The target is a PAS domain S-box protein from Shouchella clausii: MYRIDLHGNIVDLNDKFMQVTGYKQEDALGKSILTYVQPDDHERLRWKLEQVKLTRRAHQCNQVRINHRYGDRVIVNCASVPIIIDNELVGITGYATNITKY

The starting binder is an antibody Fv, numbered sequentially along each chain: VH: QVQLQQSGAELVRPGASVTLSCKASGYSLTRYELHWVKQTPVHGLEWIGTIYPSSGVTAYNQKFKGKAILTAGKSSSTAYMELRSLTSEDSAVYYCTGIRGEESYWGQGTLVTVSA VL: DVVMTQTPLSLPVSLGDQASISCRSSQSLLDDDGDESLHWYLQKPGQSPNLLIYKASNRASGVPDRFSGSGSGTDFTLKISRVEAEDLGVYFCSQLLDYSWTFGGGTKLEIK

Backbone model:
Amino acid sequence: MYRIDLHGNIVDLNDKFMQVTGYKQEDALGKSILTYVQPDDHERLRWKLEQVKLTRRAHQCNQVRINHRYGDRVIVNCASVPIIIDNELVGITGYATNITKY
Amino acid sequence: QVQLQQSGAELVRPGASVTLSCKASGYSLTRYELHWVKQTPVHGLEWIGTIYPSSGVTAYNQKFKGKAILTAGKSSSTAYMELRSLTSEDSAVYYCTGIRGEESYWGQGTLVTVSA
Amino acid sequence: DVVMTQTPLSLPVSLGDQASISCRSSQSLLDDDGDESLHWYLQKPGQSPNLLIYKASNRASGVPDRFSGSGSGTDFTLKISRVEAEDLGVYFCSQLLDYSWTFGGGTKLEIK
């Protein structure tokens, strides 16, 4: 589980973040979510996050390659959902499913 | 009523630069994923790049990196494309087009003619 | 880049005929949300392109039901059940699967 603000910066994470990336959750707070994504996937993920904001609907971005702390091969499917409070878009939340073996 | 109004035709010399504009009415430009598209008889329709006016994020077709620069003014509800170092191959009709979900709106096009 | 191939390049018809236009992509256009990222545009003479069909089979607002789209993966078809004079122009398919937008070469629908 991840939560980001409208600028793509990490606001909250769950314990699975370390399992997926090898980095501590507290060290990731305030950083761009793209920090933990391989550069070749940055534009595609950014585009999907912009679509979540524009459409105010959930969107998936599959086969996202992770910048793992130790260089491990980690690939996830992301599902991102808009966070709307009092009809105002305030952020994005979602989850990543590890699909590396497949 | 949503409309995209593009700036008028341009006649320019080789080597010069030109800036085209695309003004949104009816809605704020920040509600759009805004694309620029080139049309010529030889190459048909070619995507130049995209700007998200809300965030300023851009993406470019590799063919047009260094040729085109996309910007947007949120308060003026206007997007801009600068075309640099013009050659005769840049002579074309240029469209801006806004996409919001499944809504699609096109400007009327701007003819750019590069002539010595 | 995803290459979009349209056939035919020119389609002469008589008014009232059925017309069929093919679009083939160099890779699957199924996106991560399960939608076909294939869209059809009509450019009438002297006008800008206008959206006709989105996500392979959905008519845009105001598009008559004589227009239908079908297909999936790499092969897509636009059909016009009864061609009218207002349908004449150039038809483009396009894909916007990720952030890279590409178009087919166009099919000119014209009177015999």

The site includes a helical stretch of the target from E43 to T55, a loop at R57 and A58, and a strand from H59 to N62. Initially, heavy E33, Y52 and V57 and light L96, D98 and Y99 meet the helix, while light D32 and D33 reach the strand. Every structure and binding effect described here is a prediction, and none has been measured.

Q: How does the starting design respond to heavy S54I with light D32Y?

A: The candidate is far inferior by the score and has no reliable pose. Heavy S54 had no steady contact, but light D32 lay against target Q60, C61 and N62, hydrogen-bonding to the N62 backbone. Tyrosine may be too bulky there, though either mutation could be responsible.

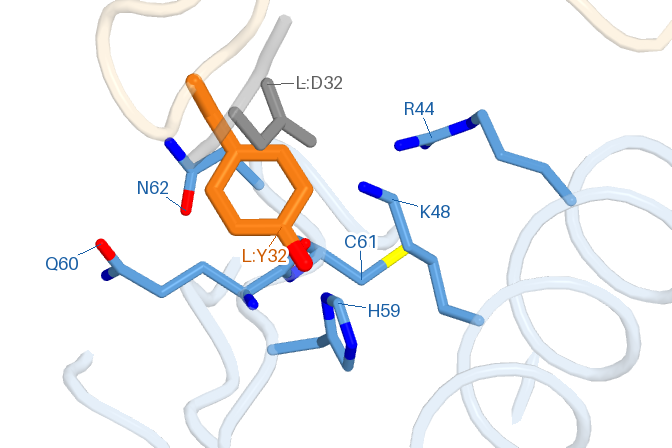
Light D32Y is overlaid on the earlier pose near target Q60, C61 and N62, with the old side chain gray, the new one orange and target residues blue. Each close-up shows one of several predicted models, with close polar atoms joined by dashes; only those that persist from model to model count as bonds in the text.

Q: What happens when heavy Y52F and light Y99F remove two hydroxyls?

A: This pair is superior by the score and becomes the current lead. Heavy 52 gives up its hydrogen bond to target W47, still rests against W47 and E50, and adds L54. Light 99 loses its bond to target E43 but stays against E43, R44 and W47. Heavy T50 and A59 also close on W47. Better nonpolar packing may outweigh the lost bonds, although neither mutation is tested alone.

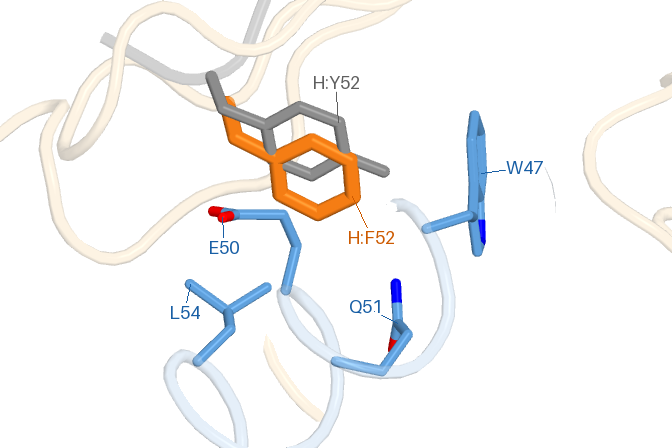
Heavy Y52F is shown with target W47, E50, Q51 and L54.

Q: What about heavy E33D with light D33L?

A: By the score, the result is far inferior, with no dependable pose. Heavy E33 hydrogen-bonded to target Q51, which a shorter acid may not reach. Light D33 formed a salt bridge with target K48 and hydrogen bonds to H59 and the Q60 backbone, and leucine's side chain can make none of these.

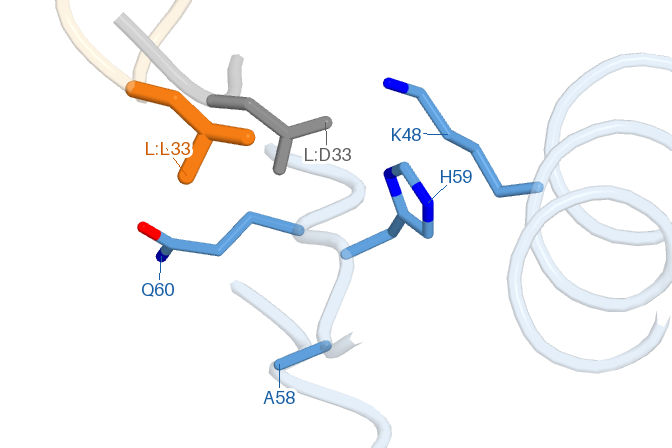
Light D33L is overlaid on the earlier pose beside target K48, H59 and Q60.

Q: Does lengthening an acid, with light D98E, make a difference?

A: The score is essentially unchanged, and the current lead stays. Both acids rest against target R44, so the extra methylene seems tolerated without adding anything.

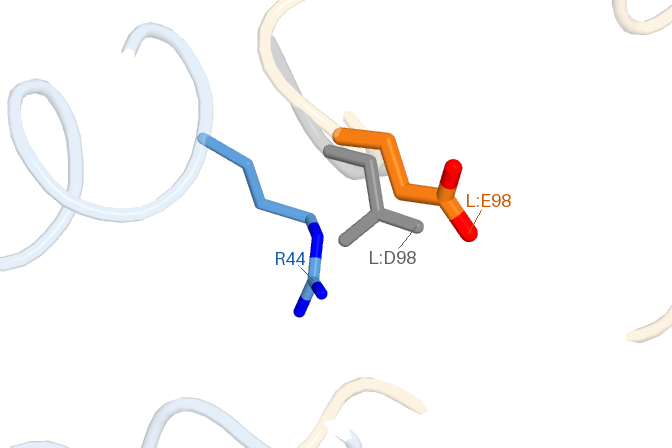
Light D98E is shown with target R44.

Q: How do two aromatic exchanges, heavy Y32F and light F99W, fare?

A: They finish about level with the current lead and are not kept. Heavy 32 only grazes target L54 with either ring. Light W99 covers target E43, R44 and W47 as phenylalanine did, so the larger ring finds no new partner.

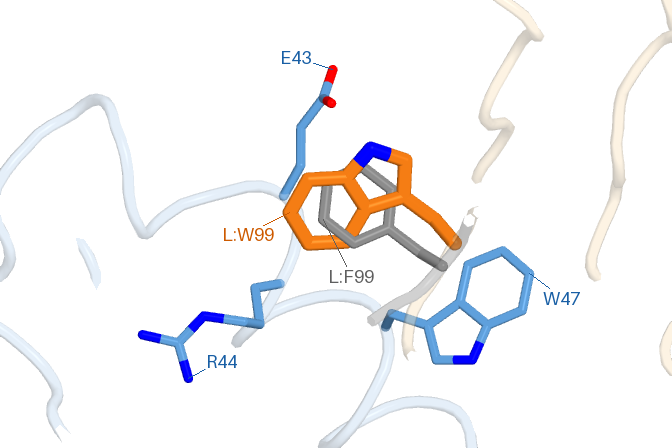
Light F99W is shown with target E43, R44 and W47.

Q: Suppose light F99W comes with light D33S instead?

A: That candidate is inferior by the score. Serine keeps none of the aspartate's contacts with target K48, H59 and Q60, and neighboring light D32 loses C61 and its bond to the N62 backbone. Light W99 slips off target E43, while heavy E33 and F52 gain some helix contact. Since tryptophan was tolerated before, serine is the likelier cause.

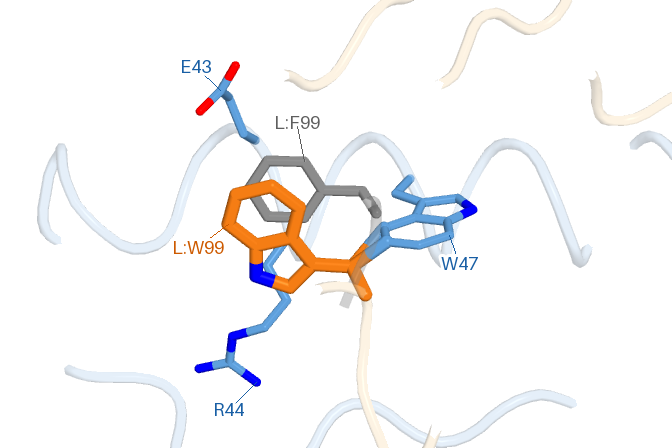
Light F99W is drawn beside target E43, R44 and W47.

Q: What does heavy V57F do alone?

A: It proves superior by the score and joins the current lead. Valine touched target R46 and E50, and phenylalanine keeps both while reaching target W47. The binder's own heavy W47 now meets that tryptophan too. The ring probably helps bury the indole while lying along the aliphatic stems of the charged residues.

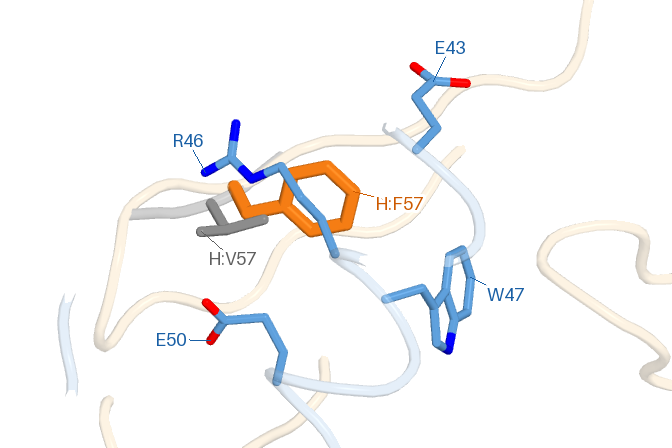
Heavy V57F is shown with target E43, R46, W47 and E50.

Q: And a larger ring there, heavy F57W?

A: The score barely moves, so phenylalanine stays. Tryptophan adds target E43 to the same partners, light D32 forms a salt bridge with target R44, and light L96 meets target W47. Heavy W47 loses its contact, however, and these changes may roughly cancel.

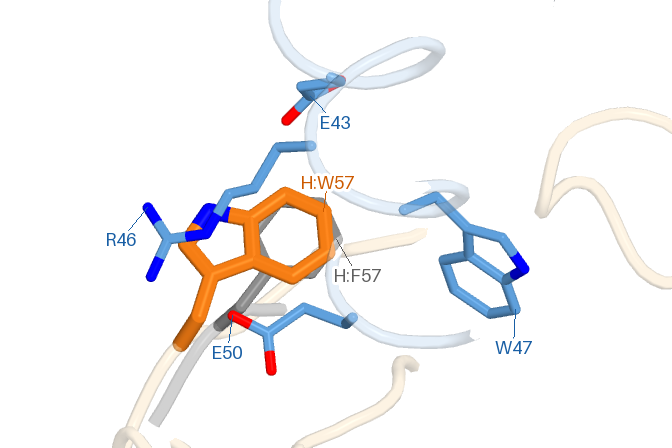
Heavy F57W is shown with target E43, R46, W47 and E50.

Q: Where do heavy F57L and heavy T58S leave the design?

A: They leave it inferior by the score. Leucine holds target R46 and E50 but misses target W47, from which heavy H35 and W47 also withdraw. Serine loses threonine's faint touch on target E43. Light D32 gains a salt bridge with target R44, but the thinner cover on the tryptophan plausibly matters more.

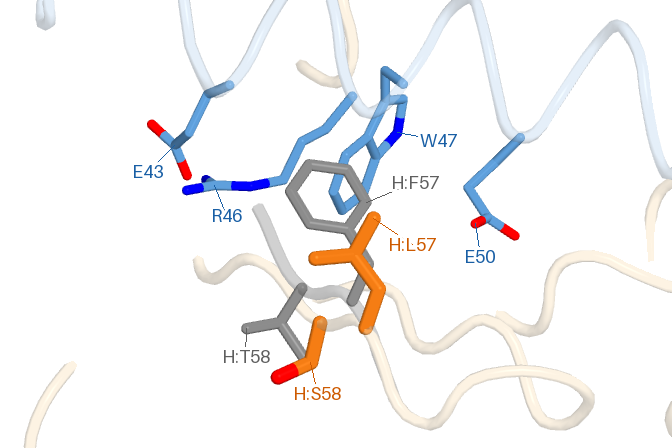
Heavy F57L and T58S are shown with target E43, R46, W47 and E50.

Q: What follows from heavy E33N with light D33V?

A: The candidate is far inferior by the score, and its pose is uncertain. Heavy E33 only brushes target W47, Q51 and L54 in the current lead, whereas light D33 bonds to K48, H59 and Q60. Suspicion falls mainly on the valine, which has neither charge nor a polar side chain.

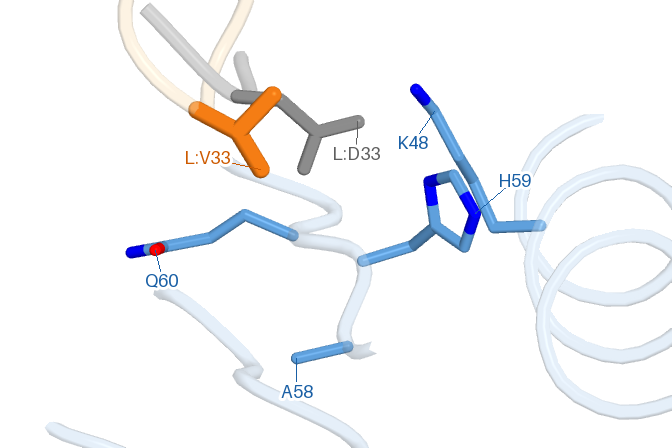
Light D33V is overlaid on the earlier pose beside target K48, H59 and Q60.

Q: How does heavy F57E combine with light D98Y?

A: The score places this pair far below the current lead, and no trustworthy pose emerges. Glutamate replaces the ring on target R46, W47 and E50, and might be repelled by E50. Tyrosine removes an acid beside target R44. Their separate effects are unknown.

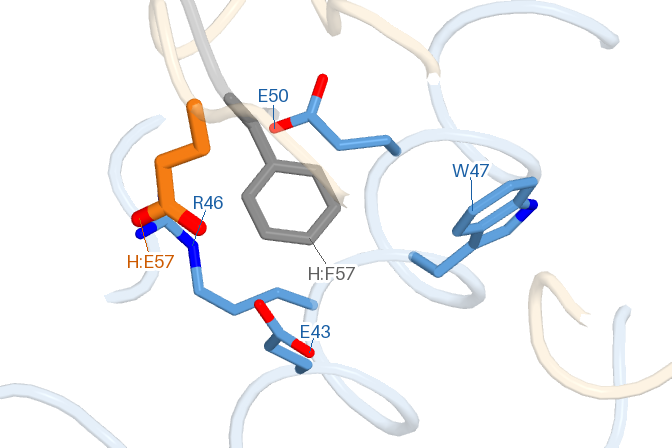
Heavy F57E is overlaid on the earlier pose near target R46, W47 and E50.

Q: What comes of heavy F52W with heavy S55D?

A: This candidate is far inferior by the score and cannot be placed with confidence. Heavy F52 fitted against target W47, E50, Q51 and L54, and heavy S55 hydrogen-bonded to E50. Tryptophan may crowd that surface, while aspartate would bring one acid up against another.

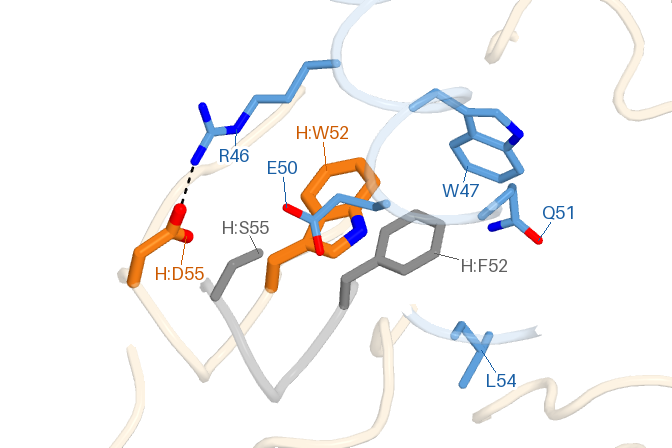
Heavy F52W and S55D are shown with target W47, E50, Q51 and L54.

Q: What is the effect of heavy T30P with light D98F?

A: Together they are inferior by the score. Heavy 30 still skims target L54 and light 98 still lies on target R44, although heavy W47 leaves target W47. The contacts explain little; lost charge beside the arginine or proline's backbone constraint could contribute.

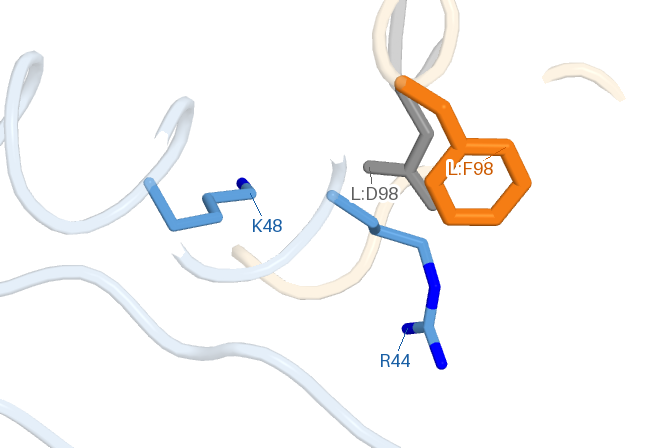
Light D98F is shown with target R44 and K48.

Q: What does light D33A show by itself?

A: Alanine is inferior by the score. The links to target K48, H59 and Q60 disappear, and heavy H35 leaves target W47. Light D32 trades its packing and backbone bond at target N62 for a different hydrogen bond, and heavy E33 gains one to target W47. This single mutation shows that the aspartate matters, probably by securing the light loop across helix and strand.

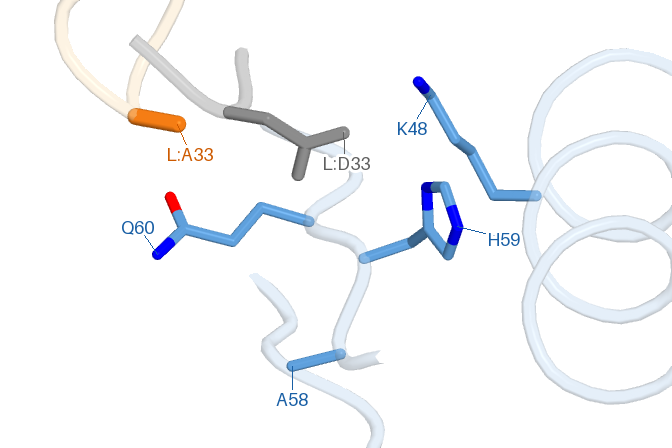
Light D33A is shown with target K48, H59 and Q60.

Q: What about two leucines, heavy E33L and light F99L?

A: They roughly tie with the current lead and are not adopted. Heavy L33 remains marginal, near target Q51 and L54. Light L99 keeps target E43, R44 and W47, though heavy W47 loses its contact. Apparently neither the heavy 33 acid nor the light 99 ring is essential.

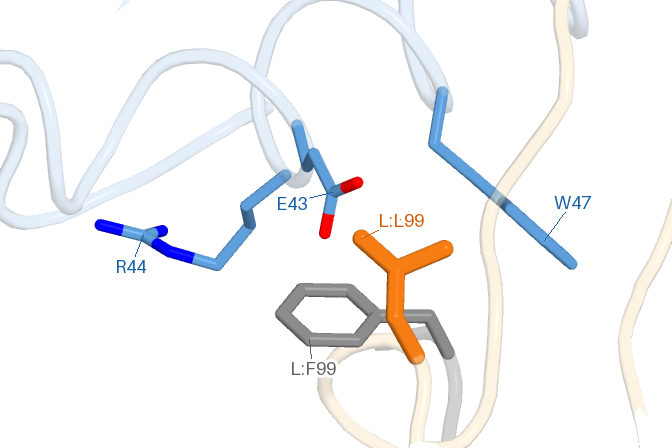
Light F99L is shown with target E43, R44 and W47.

Q: What if heavy F57R and light F99D introduce charges?

A: The outcome is far inferior by the score. Heavy R57 sits close to target R46 and loses target W47, while light D99 sits close to target E43 and keeps only its packing on W47. Each faces a like charge, a likely penalty. Heavy W47 also loses contact, and new contacts from light D32 and L96 do not compensate.

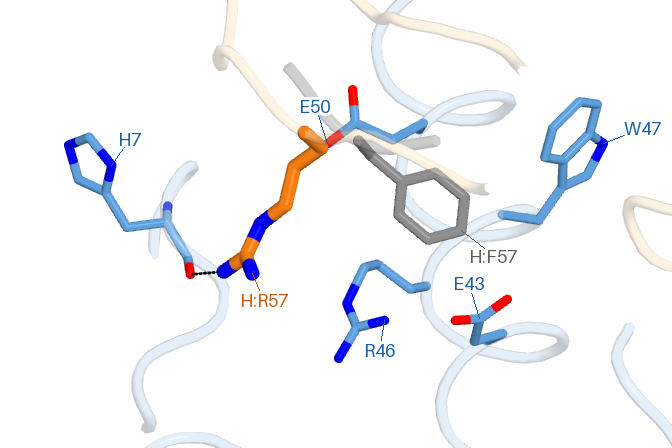
Heavy F57R is shown with target E43, R46, W47 and E50.

Q: How does heavy F52W behave on its own?

A: It is inferior by the score. The indole retains target W47 and E50 but loses Q51 and L54, even as light L96 gains W47. Phenylalanine seems the better fit. The milder decline here suggests that heavy S55D added to the earlier loss.

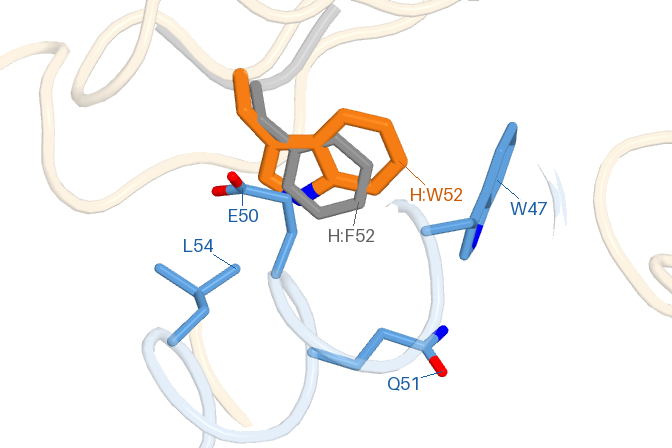
Heavy F52W is shown with target W47, E50, Q51 and L54.

Q: What do heavy L34I and light F99H bring?

A: The pair is superior by the score and becomes the current lead. Histidine keeps the packing on target E43, R44 and W47 and restores a hydrogen bond to E43. Heavy A59 gains target E43, and heavy R100 bonds to the backbone of target L54, which heavy F52 releases. A compact polar ring plausibly suits this charged patch. Heavy 34 has no steady contact with either side chain, but could act indirectly, so the credit cannot be divided.

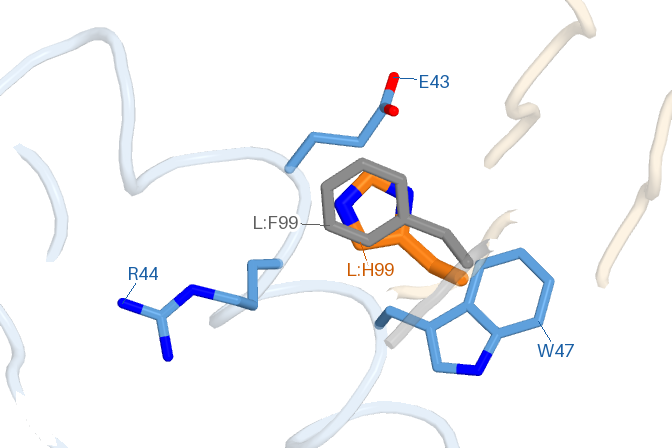
Light F99H is shown with target E43, R44 and W47.

The best design overall carries heavy L34I, Y52F and V57F and light Y99H: VH: QVQLQQSGAELVRPGASVTLSCKASGYSLTRYEIHWVKQTPVHGLEWIGTIFPSSGFTAYNQKFKGKAILTAGKSSSTAYMELRSLTSEDSAVYYCTGIRGEESYWGQGTLVTVSA VL: DVVMTQTPLSLPVSLGDQASISCRSSQSLLDDDGDESLHWYLQKPGQSPNLLIYKASNRASGVPDRFSGSGSGTDFTLKISRVEAEDLGVYFCSQLLDHSWTFGGGTKLEIK

It is far superior to the start by the score, and its interface is predicted with confidence.

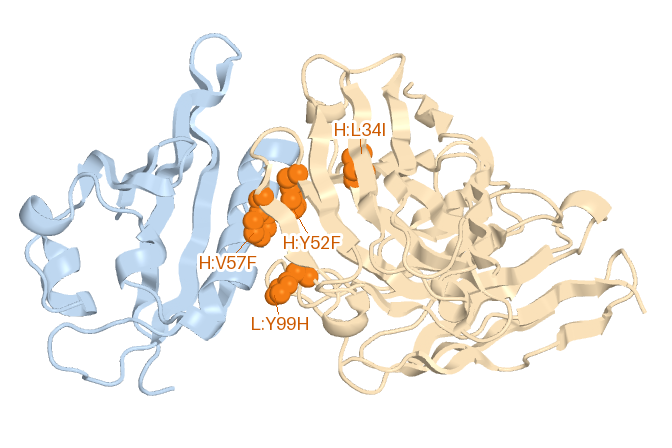
The whole final complex shows the target in pale blue, the binder in pale orange and side chains that differ from the start as orange spheres.

The predictions favor a binder that surrounds target W47, here with heavy H35, T50, F52, F57 and A59 and light H99. Phenylalanine suits heavy 52, and phenylalanine or tryptophan suits heavy 57. Light 99 accepts several sizable uncharged side chains, with histidine also bonding to target E43 in the best design.

Around that core, they favor aspartate at light 33 for target K48, H59 and Q60. They also support keeping light D32 on the strand, an acid at light 98 and heavy S55 beside target E50, though replacements that remove these features appear only in pairs. Heavy R100 on target L54, heavy E33 on Q51 and L54, and a salt bridge from heavy E102 to target R57 complete the modelled interface. The changes to avoid are removing the light 33 acid, putting tryptophan at heavy 52, giving up the ring at heavy 57, and placing like charges beside target E43, R46 or E50.